# Shaping a nanobody against a Lumosvirus helix-turn-helix protein

A lone tryptophan stood out in the site, its broad ring set among threonines, leucines and tyrosines. It belonged to the target, a helix-turn-helix DNA binding domain protein from Lumosvirus, and the binder was a 122-residue nanobody. All structures and binding effects here were computed from modelled interfaces, and none was measured.

Target sequence: MSITLDDARADLSDKIEEGTECPCCGQFAKVYRVKFPATAVKLMIEMLKQHRNGVQWVHAPTAGPPGGNPVKARHWGLIEPMPDAVREDGSKRVGLWRLTTNGYAFVRGMLNVPKYANLFNNECLGLDASEGYVSAEEALGHNFNYRELMAGV

Starting nanobody: QVQLVESGGGSAQPGGSLRLSCAVSGSISKDRIVGWFRQAPGKQRELVARIFSLLGFANYADSVKGRFTISRDNGWNTVYLQSNSLKPEDSAVYYCNVFFVIDPDYEPVFYWGQGTQVTVSS

This is the structural model for those sequences.
Amino acid sequence: MSITLDDARADLSDKIEEGTECPCCGQFAKVYRVKFPATAVKLMIEMLKQHRNGVQWVHAPTAGPPGGNPVKARHWGLIEPMPDAVREDGSKRVGLWRLTTNGYAFVRGMLNVPKYANLFNNECLGLDASEGYVSAEEALGHNFNYRELMAGV
Amino acid sequence: QVQLVESGGGSAQPGGSLRLSCAVSGSISKDRIVGWFRQAPGKQRELVARIFSLLGFANYADSVKGRFTISRDNGWNTVYLQSNSLKPEDSAVYYCNVFFVIDPDYEPVFYWGQGTQVTVSS
């Protein structure tokens, strides 16, 4: 019997504050509830500016604010990484992302997203709306001014 | 080209229910947003509900939250609005909408259906 994503999410919700060690490898395995980060909004606004200037794939480490992990927006389906990015020397080209349609809509204030995501080994098990939804402006908080940032878009 | 056809409108008593359907045809990106809007006479068109194709979560207008549910089939060929506990103020023409952005300019593209009338008697 296969376990669905919904079944796995329900099971892990009961264990969200609890951790366990993998009996095979000994790694500590715990579900982390992650709040949608303000730095992700800052990154996505900059991505939209670059998209509108013809830049299809945006280098997130350069475009985003220092600190945090703004590419966590990927867990909400708002950004996606460039597939098969390889440099001329054969090394993998990393850090390239673009907004999805959902990301565009979120940045423009056309949708709100669940405030939290449940992560396991950096993979999203599901989104958690139990504490509500958040807009881009709300998630950005008081450290940035949403209207000032969007004025250049 | 994308075509949207609404159905399921009609008359209801206060407290009644209607299920609206939107058949979506044509070649569109799976990275899209589908929603329901409504417009009463003399009013501006307003958002009722949106469903997000990638994660399946939805946003609702405060006026319908807890009463209306947006859903879709697995292929995203049909989107539904289950409208329960209907009130006379829910009377409007209901429009299905599809939205997505196109590379490289990230221009939004909107497609609208012709609408279906919902009338809730007083």

Numbering runs sequentially along each chain, without an antibody scheme. Each mutant was made from, and compared with, the template, meaning the best design up to that point. All mutations were in the nanobody.

## 1. F100L

F100L, in CDR3, ranked worse, so the starting design remained the template. Both the phenylalanine and the smaller leucine only grazed target Thr101. The contacts did not explain the drop, though the ring may have helped support the loop.

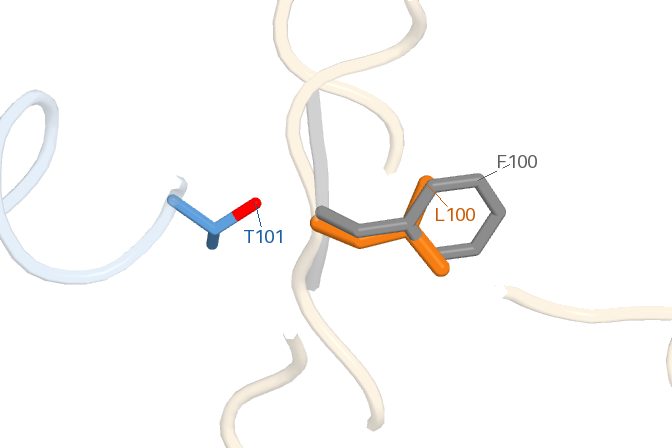
F100L beside target Thr101, with the old side chain gray, the new one orange and target residues blue. The close-ups each come from a single predicted structure, whose polar contacts are dashed; only those that persist from model to model count as bonds in the text.

## 2. R50Q

The CDR2 mutation R50Q gave a far poorer predicted binder and was discarded. Binder Arg50 had hydrogen-bonded to the backbone of target Met110, and with glutamine the complex could not be modelled reliably. Glutamine also donates hydrogen bonds, but perhaps lacked the reach or charge needed here.

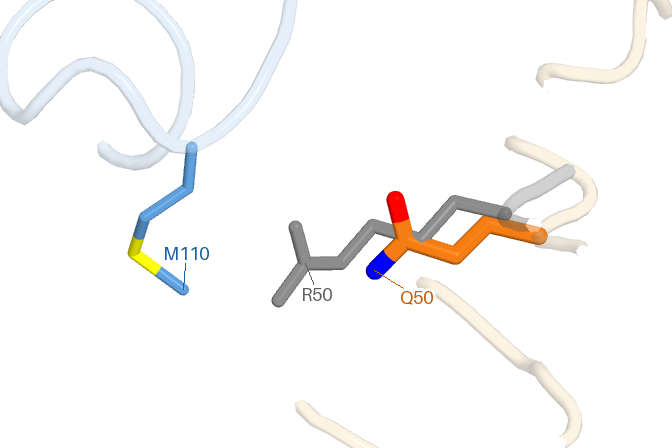
R50Q with target Met110.

## 3. L55M and Y106F

Combining L55M in CDR2 with Y106F in CDR3 was predicted to strengthen binding, and this mutant became the template. Binder Met55 kept the leucine's contacts with target Trp76 and Leu127 and added Gly77. Binder Phe106 gave up the tyrosine's hydrogen bond to the backbone of target Leu99, but lay against Leu48 and Tyr104 as well as His51 and Leu99. Broader nonpolar packing may have helped, though neither mutation could be credited alone.

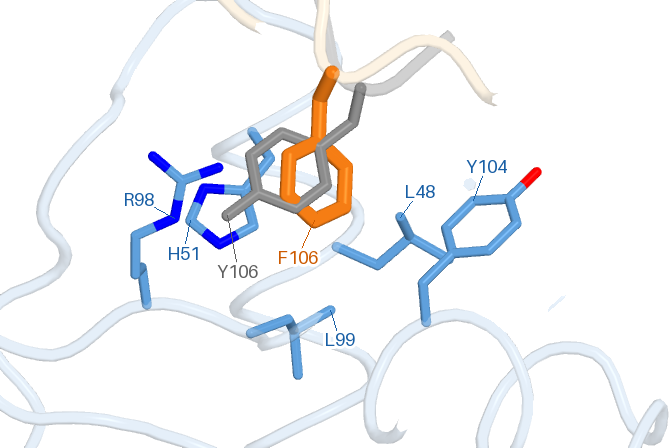
Y106F among target Leu48, His51, Leu99 and Tyr104.

## 4. R32P

R32P, in CDR1, left the ranking about level and was not kept. Binder Arg32 had brushed target Thr101 and Asn102, while proline made no lasting contact. Binder Asp31 lost its backbone-mediated hydrogen bonds with target Thr101, but binder Lys30 gained a salt bridge to target Glu80, possibly compensating.

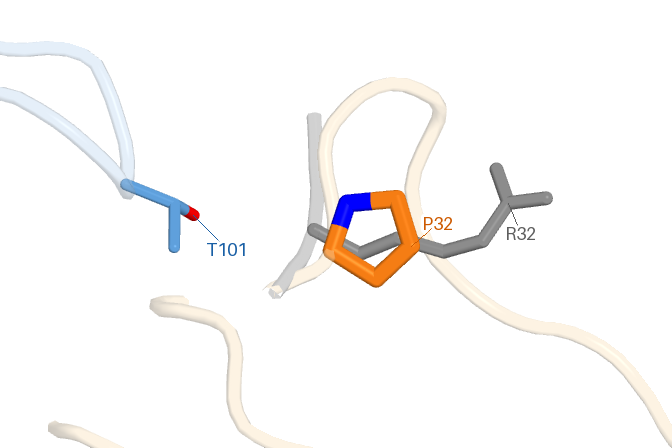
R32P near target Thr101.

## 5. F106Y and P108A

With F106Y and P108A together in CDR3, the nanobody was less likely to bind, by the model, and both were dropped. The restored tyrosine regained its hydrogen bond to target Leu99 but lost Leu48 and Tyr104. Binder Ala108 still touched target Tyr104, as proline had. Either reduced packing or a looser loop could have been responsible.

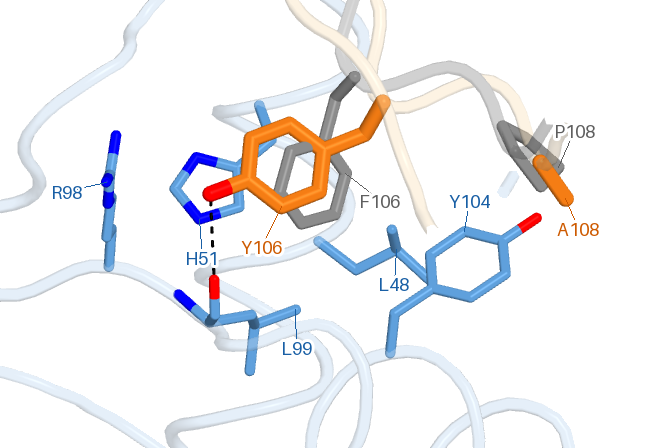
F106Y and P108A with target Leu48, His51, Leu99 and Tyr104.

## 6. F52N and F99I

Pairing F52N in CDR2 with F99I in CDR3 ranked far worse, and the template stood. Binder Phe52 had rested on target Leu111, and binder Phe99 on target Thr101, Tyr104 and Met110. Without these rings, no dependable binding arrangement emerged, but their separate contributions could not be told apart.

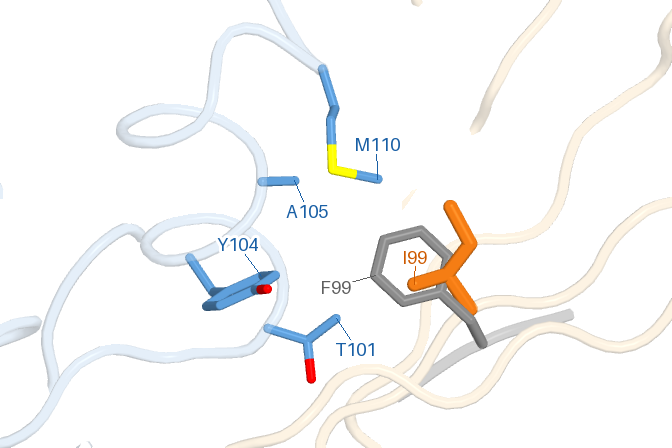
F99I with target Thr101, Tyr104 and Met110.

## 7. R50F

R50F was predicted to weaken binding greatly and was rejected. The ring reached target Leu111 but could not replace arginine's hydrogen bond to the Met110 backbone, and binder Asn59 lost its own contact with Leu111. Together with R50Q, this suggested that the position needed a long, charged donor.

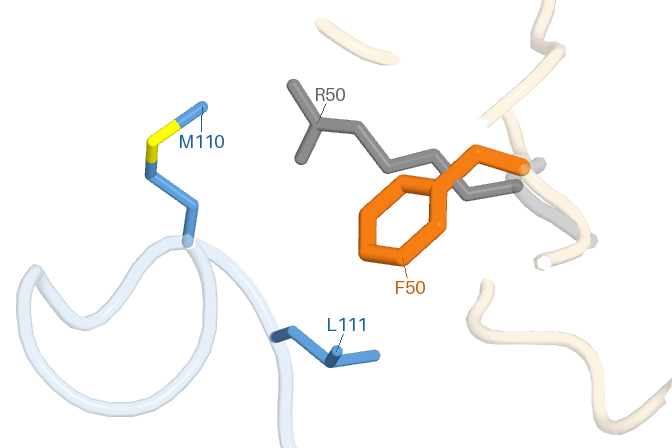
R50F beside target Met110 and Leu111.

## 8. L54I

In CDR2, L54I made no appreciable difference to the ranking and was set aside. Leucine had leaned on target Thr100, whereas isoleucine only skimmed Gly77. That contact with Thr100 apparently contributed little.

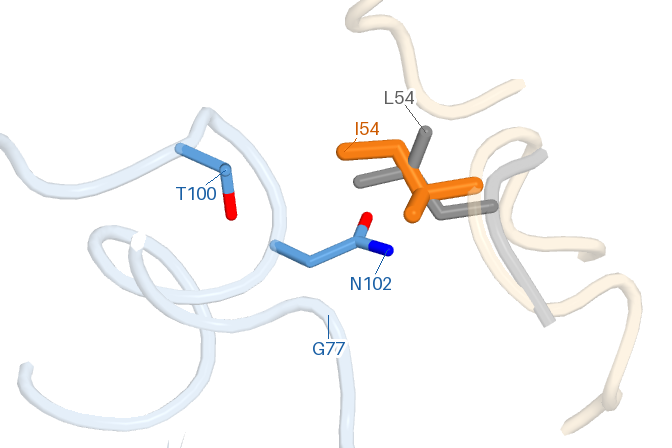
L54I near target Gly77 and Thr100.

## 9. L54I and F110D

L54I together with F110D in CDR3 ranked about the same as the template, which was retained. This time binder Ile54 held the contact with target Thr100. Binder Phe110 had met target Met110 only lightly, and aspartate made no consistent contact. Since L54I alone was neutral, this ring seemed dispensable.

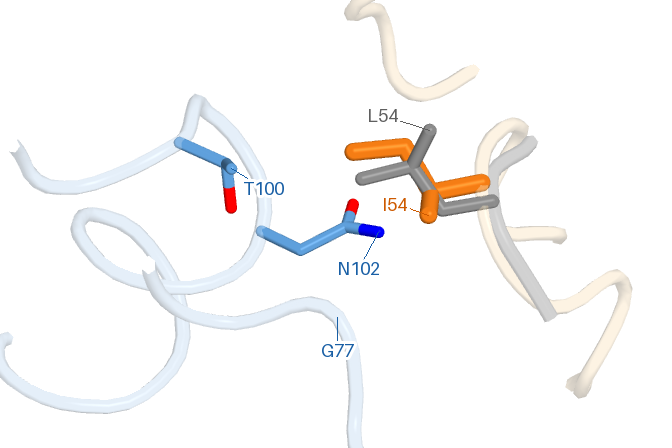
L54I with target Gly77, Thr100 and Asn102.

## 10. F106M

F106M was a comparable predicted binder and was not adopted. Methionine covered the same target residues as phenylalanine (Leu48, His51, Leu99 and Tyr104), and its backbone hydrogen-bonded to target Arg52. A flexible hydrophobic chain could apparently stand in for the ring.

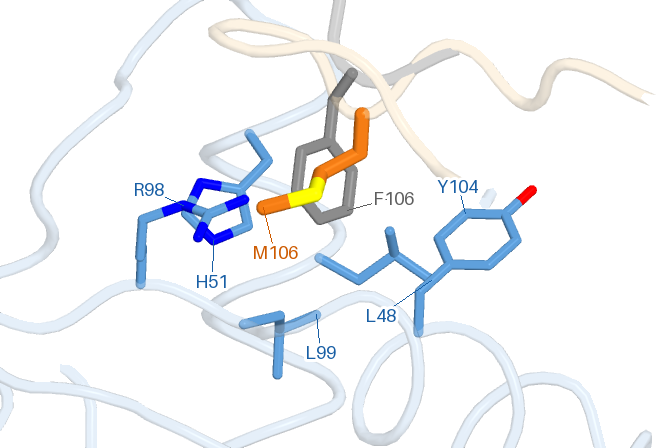
F106M among target Leu48, His51, Leu99 and Tyr104.

## 11. N59G

The model made binding far less likely after N59G in CDR2, so asparagine stayed. It had nestled against target Leu111 and Asn112 and hydrogen-bonded to the Asn112 backbone. Glycine kept none of this, suggesting that the amide helped anchor this target loop, although added flexibility may also have hurt.

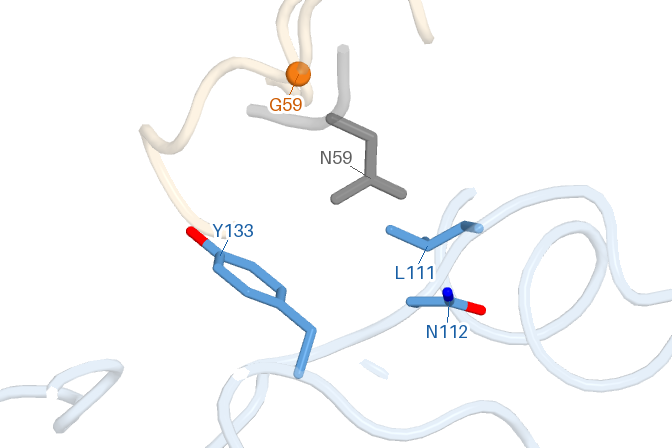
N59G beside target Leu111 and Asn112.

## 12. D103K

D103K, a charge reversal in CDR3, ranked better and became the template. Aspartate had touched target Gln56 and formed a salt bridge with target Arg98, while lysine lay against Arg98 despite their like charges. Binder Pro104 and Phe106 now met target Gln56, with Phe106 leaving target Leu48 and Tyr104. The loop seemed to have resettled, but the contacts did not clearly explain the gain.

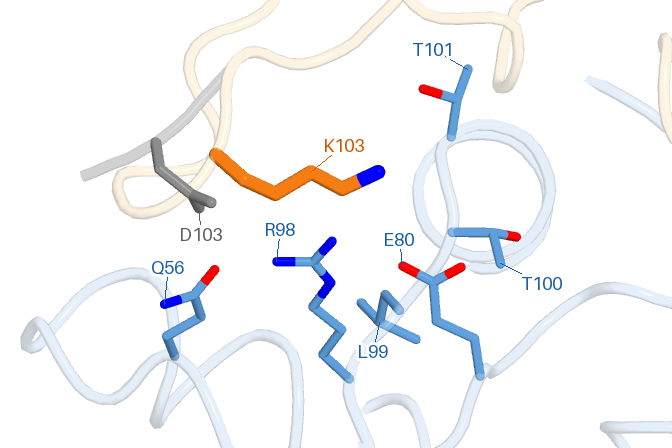
D103K with target Gln56, Glu80 and Arg98.

## 13. F99K

A far poorer predicted binder resulted from F99K, which was discarded. Phenylalanine had spanned target Thr101, Tyr104 and Met110, but lysine retained only Met110. A charged chain probably suited this largely nonpolar patch badly, and a new salt bridge between binder Lys103 and target Glu80 did not rescue it.

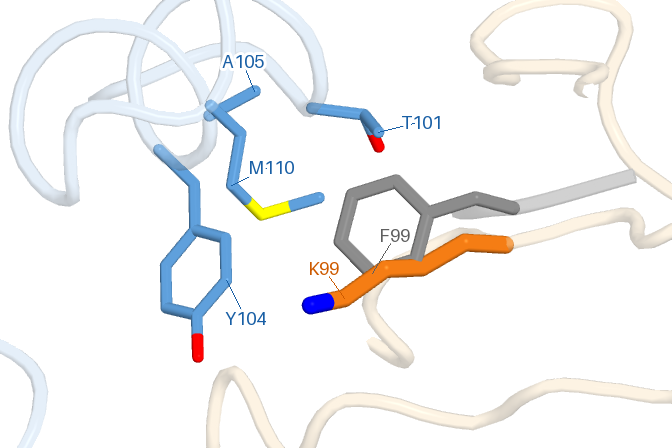
F99K with target Thr101, Tyr104 and Met110.

## 14. F100Y

F100Y scarcely moved the ranking and was not carried forward. Tyrosine, like phenylalanine, made only glancing contact with target Thr101. Given the drop with leucine, a ring here may have mattered mainly to the nanobody's own shape.

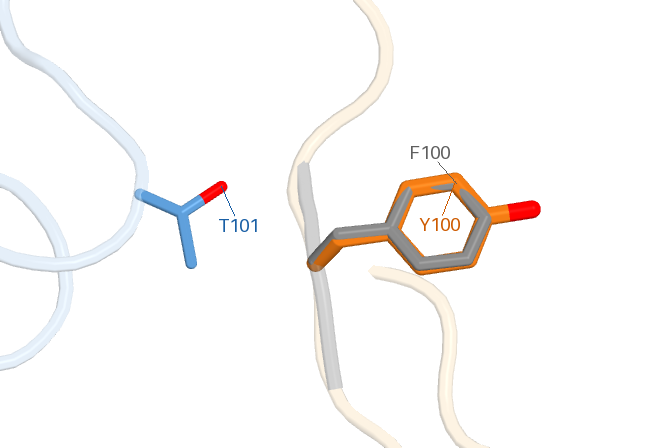
F100Y beside target Thr101.

## 15. F99Y

Predicted binding held about steady with F99Y, leaving the template unchanged. Tyrosine kept target Thr101 and Met110 but lost Tyr104, which binder Phe106 picked up. The contrast with lysine suggested that an aromatic ring mattered more than the exact set of contacts.

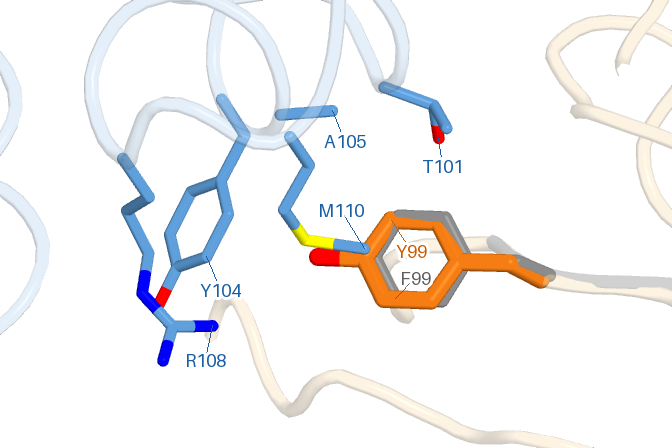
F99Y with target Thr101, Tyr104 and Met110.

## 16. F106R

F106R ranked far worse and was rejected. Phenylalanine had sat against target His51, Gln56, Arg98 and Leu99, whereas arginine found no stable partner. Methionine had been tolerated, so the likely problem was a positive charge in a partly hydrophobic spot beside target Arg98.

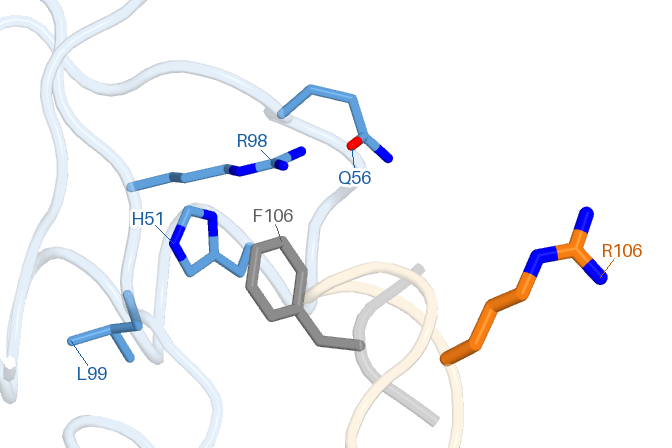
F106R among target His51, Gln56, Arg98 and Leu99.

## 17. I33L

I33L, in CDR1, gave a better predicted binder and became the template. Isoleucine had pressed against target Thr101, Asn102 and Leu111, while leucine only brushed Thr101, Asn102 and Ala105. Binder Leu54 left target Thr100, but binder Phe52 gained target Pro114 and binder Phe57 gained target Ala129. Moving the side chain's branch point may have let CDR2 settle more favorably.

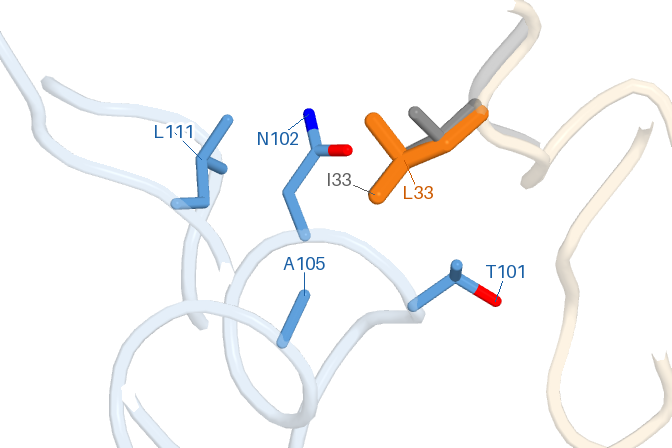
I33L with target Thr101, Asn102, Ala105 and Leu111.

## 18. I102D

The ranking was essentially unchanged by I102D in CDR3, and it was not kept. Neither isoleucine nor aspartate made persistent contact with the target, which probably explained why such different chemistry was tolerated.

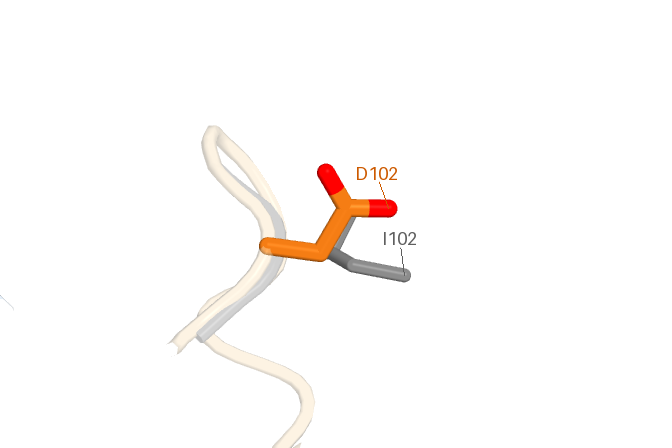
I102D, with no target residue close enough to be drawn.

## What the predictions favor for this target

The best design was mutant 17, carrying I33L, L55M, D103K and Y106F. It ranked far better than the start, and its interface was modelled with confidence.

Final nanobody: QVQLVESGGGSAQPGGSLRLSCAVSGSISKDRLVGWFRQAPGKQRELVARIFSLMGFANYADSVKGRFTISRDNGWNTVYLQSNSLKPEDSAVYYCNVFFVIKPDFEPVFYWGQGTQVTVSS

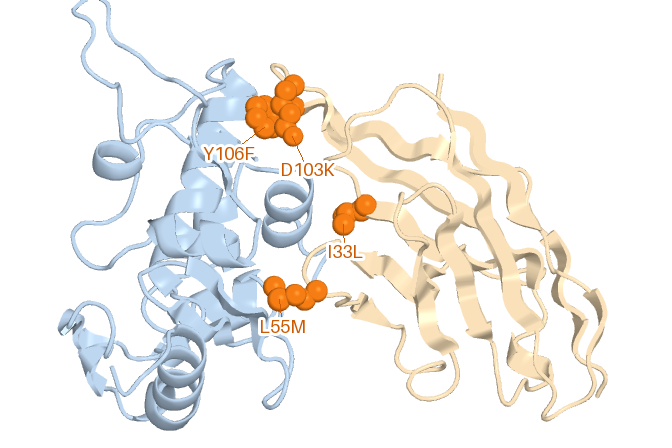
The final complex, with the target pale blue, the binder pale orange and side chains that differ from the start as orange spheres.

The predictions favored polar anchors on the target's exposed loop backbone: binder Arg50 to target Met110, and binder Asn59 to target Asn112. They also favored an aromatic ring at binder position 99, over target Thr101 and Met110, and phenylalanine or methionine at 106, against target His51 and Leu99.

In the final model, binder Asp31 and Val101 hydrogen-bonded to target Thr101, while binder residues 52, 54, 55 and 57 covered a hydrophobic surface that included target Trp76, Leu111, Pro114 and Leu127. Most of these roles were not tested singly. Leucine was preferred to isoleucine at binder position 33, lysine to aspartate at 103, and a ring to leucine at 100. Binder positions 32, 102 and 110 appeared tolerant.

The changes to avoid, by these predictions, were replacing binder Arg50, stripping the side chain from Asn59, removing the rings at 52 and 99 together, and putting a positive charge at 99 or 106.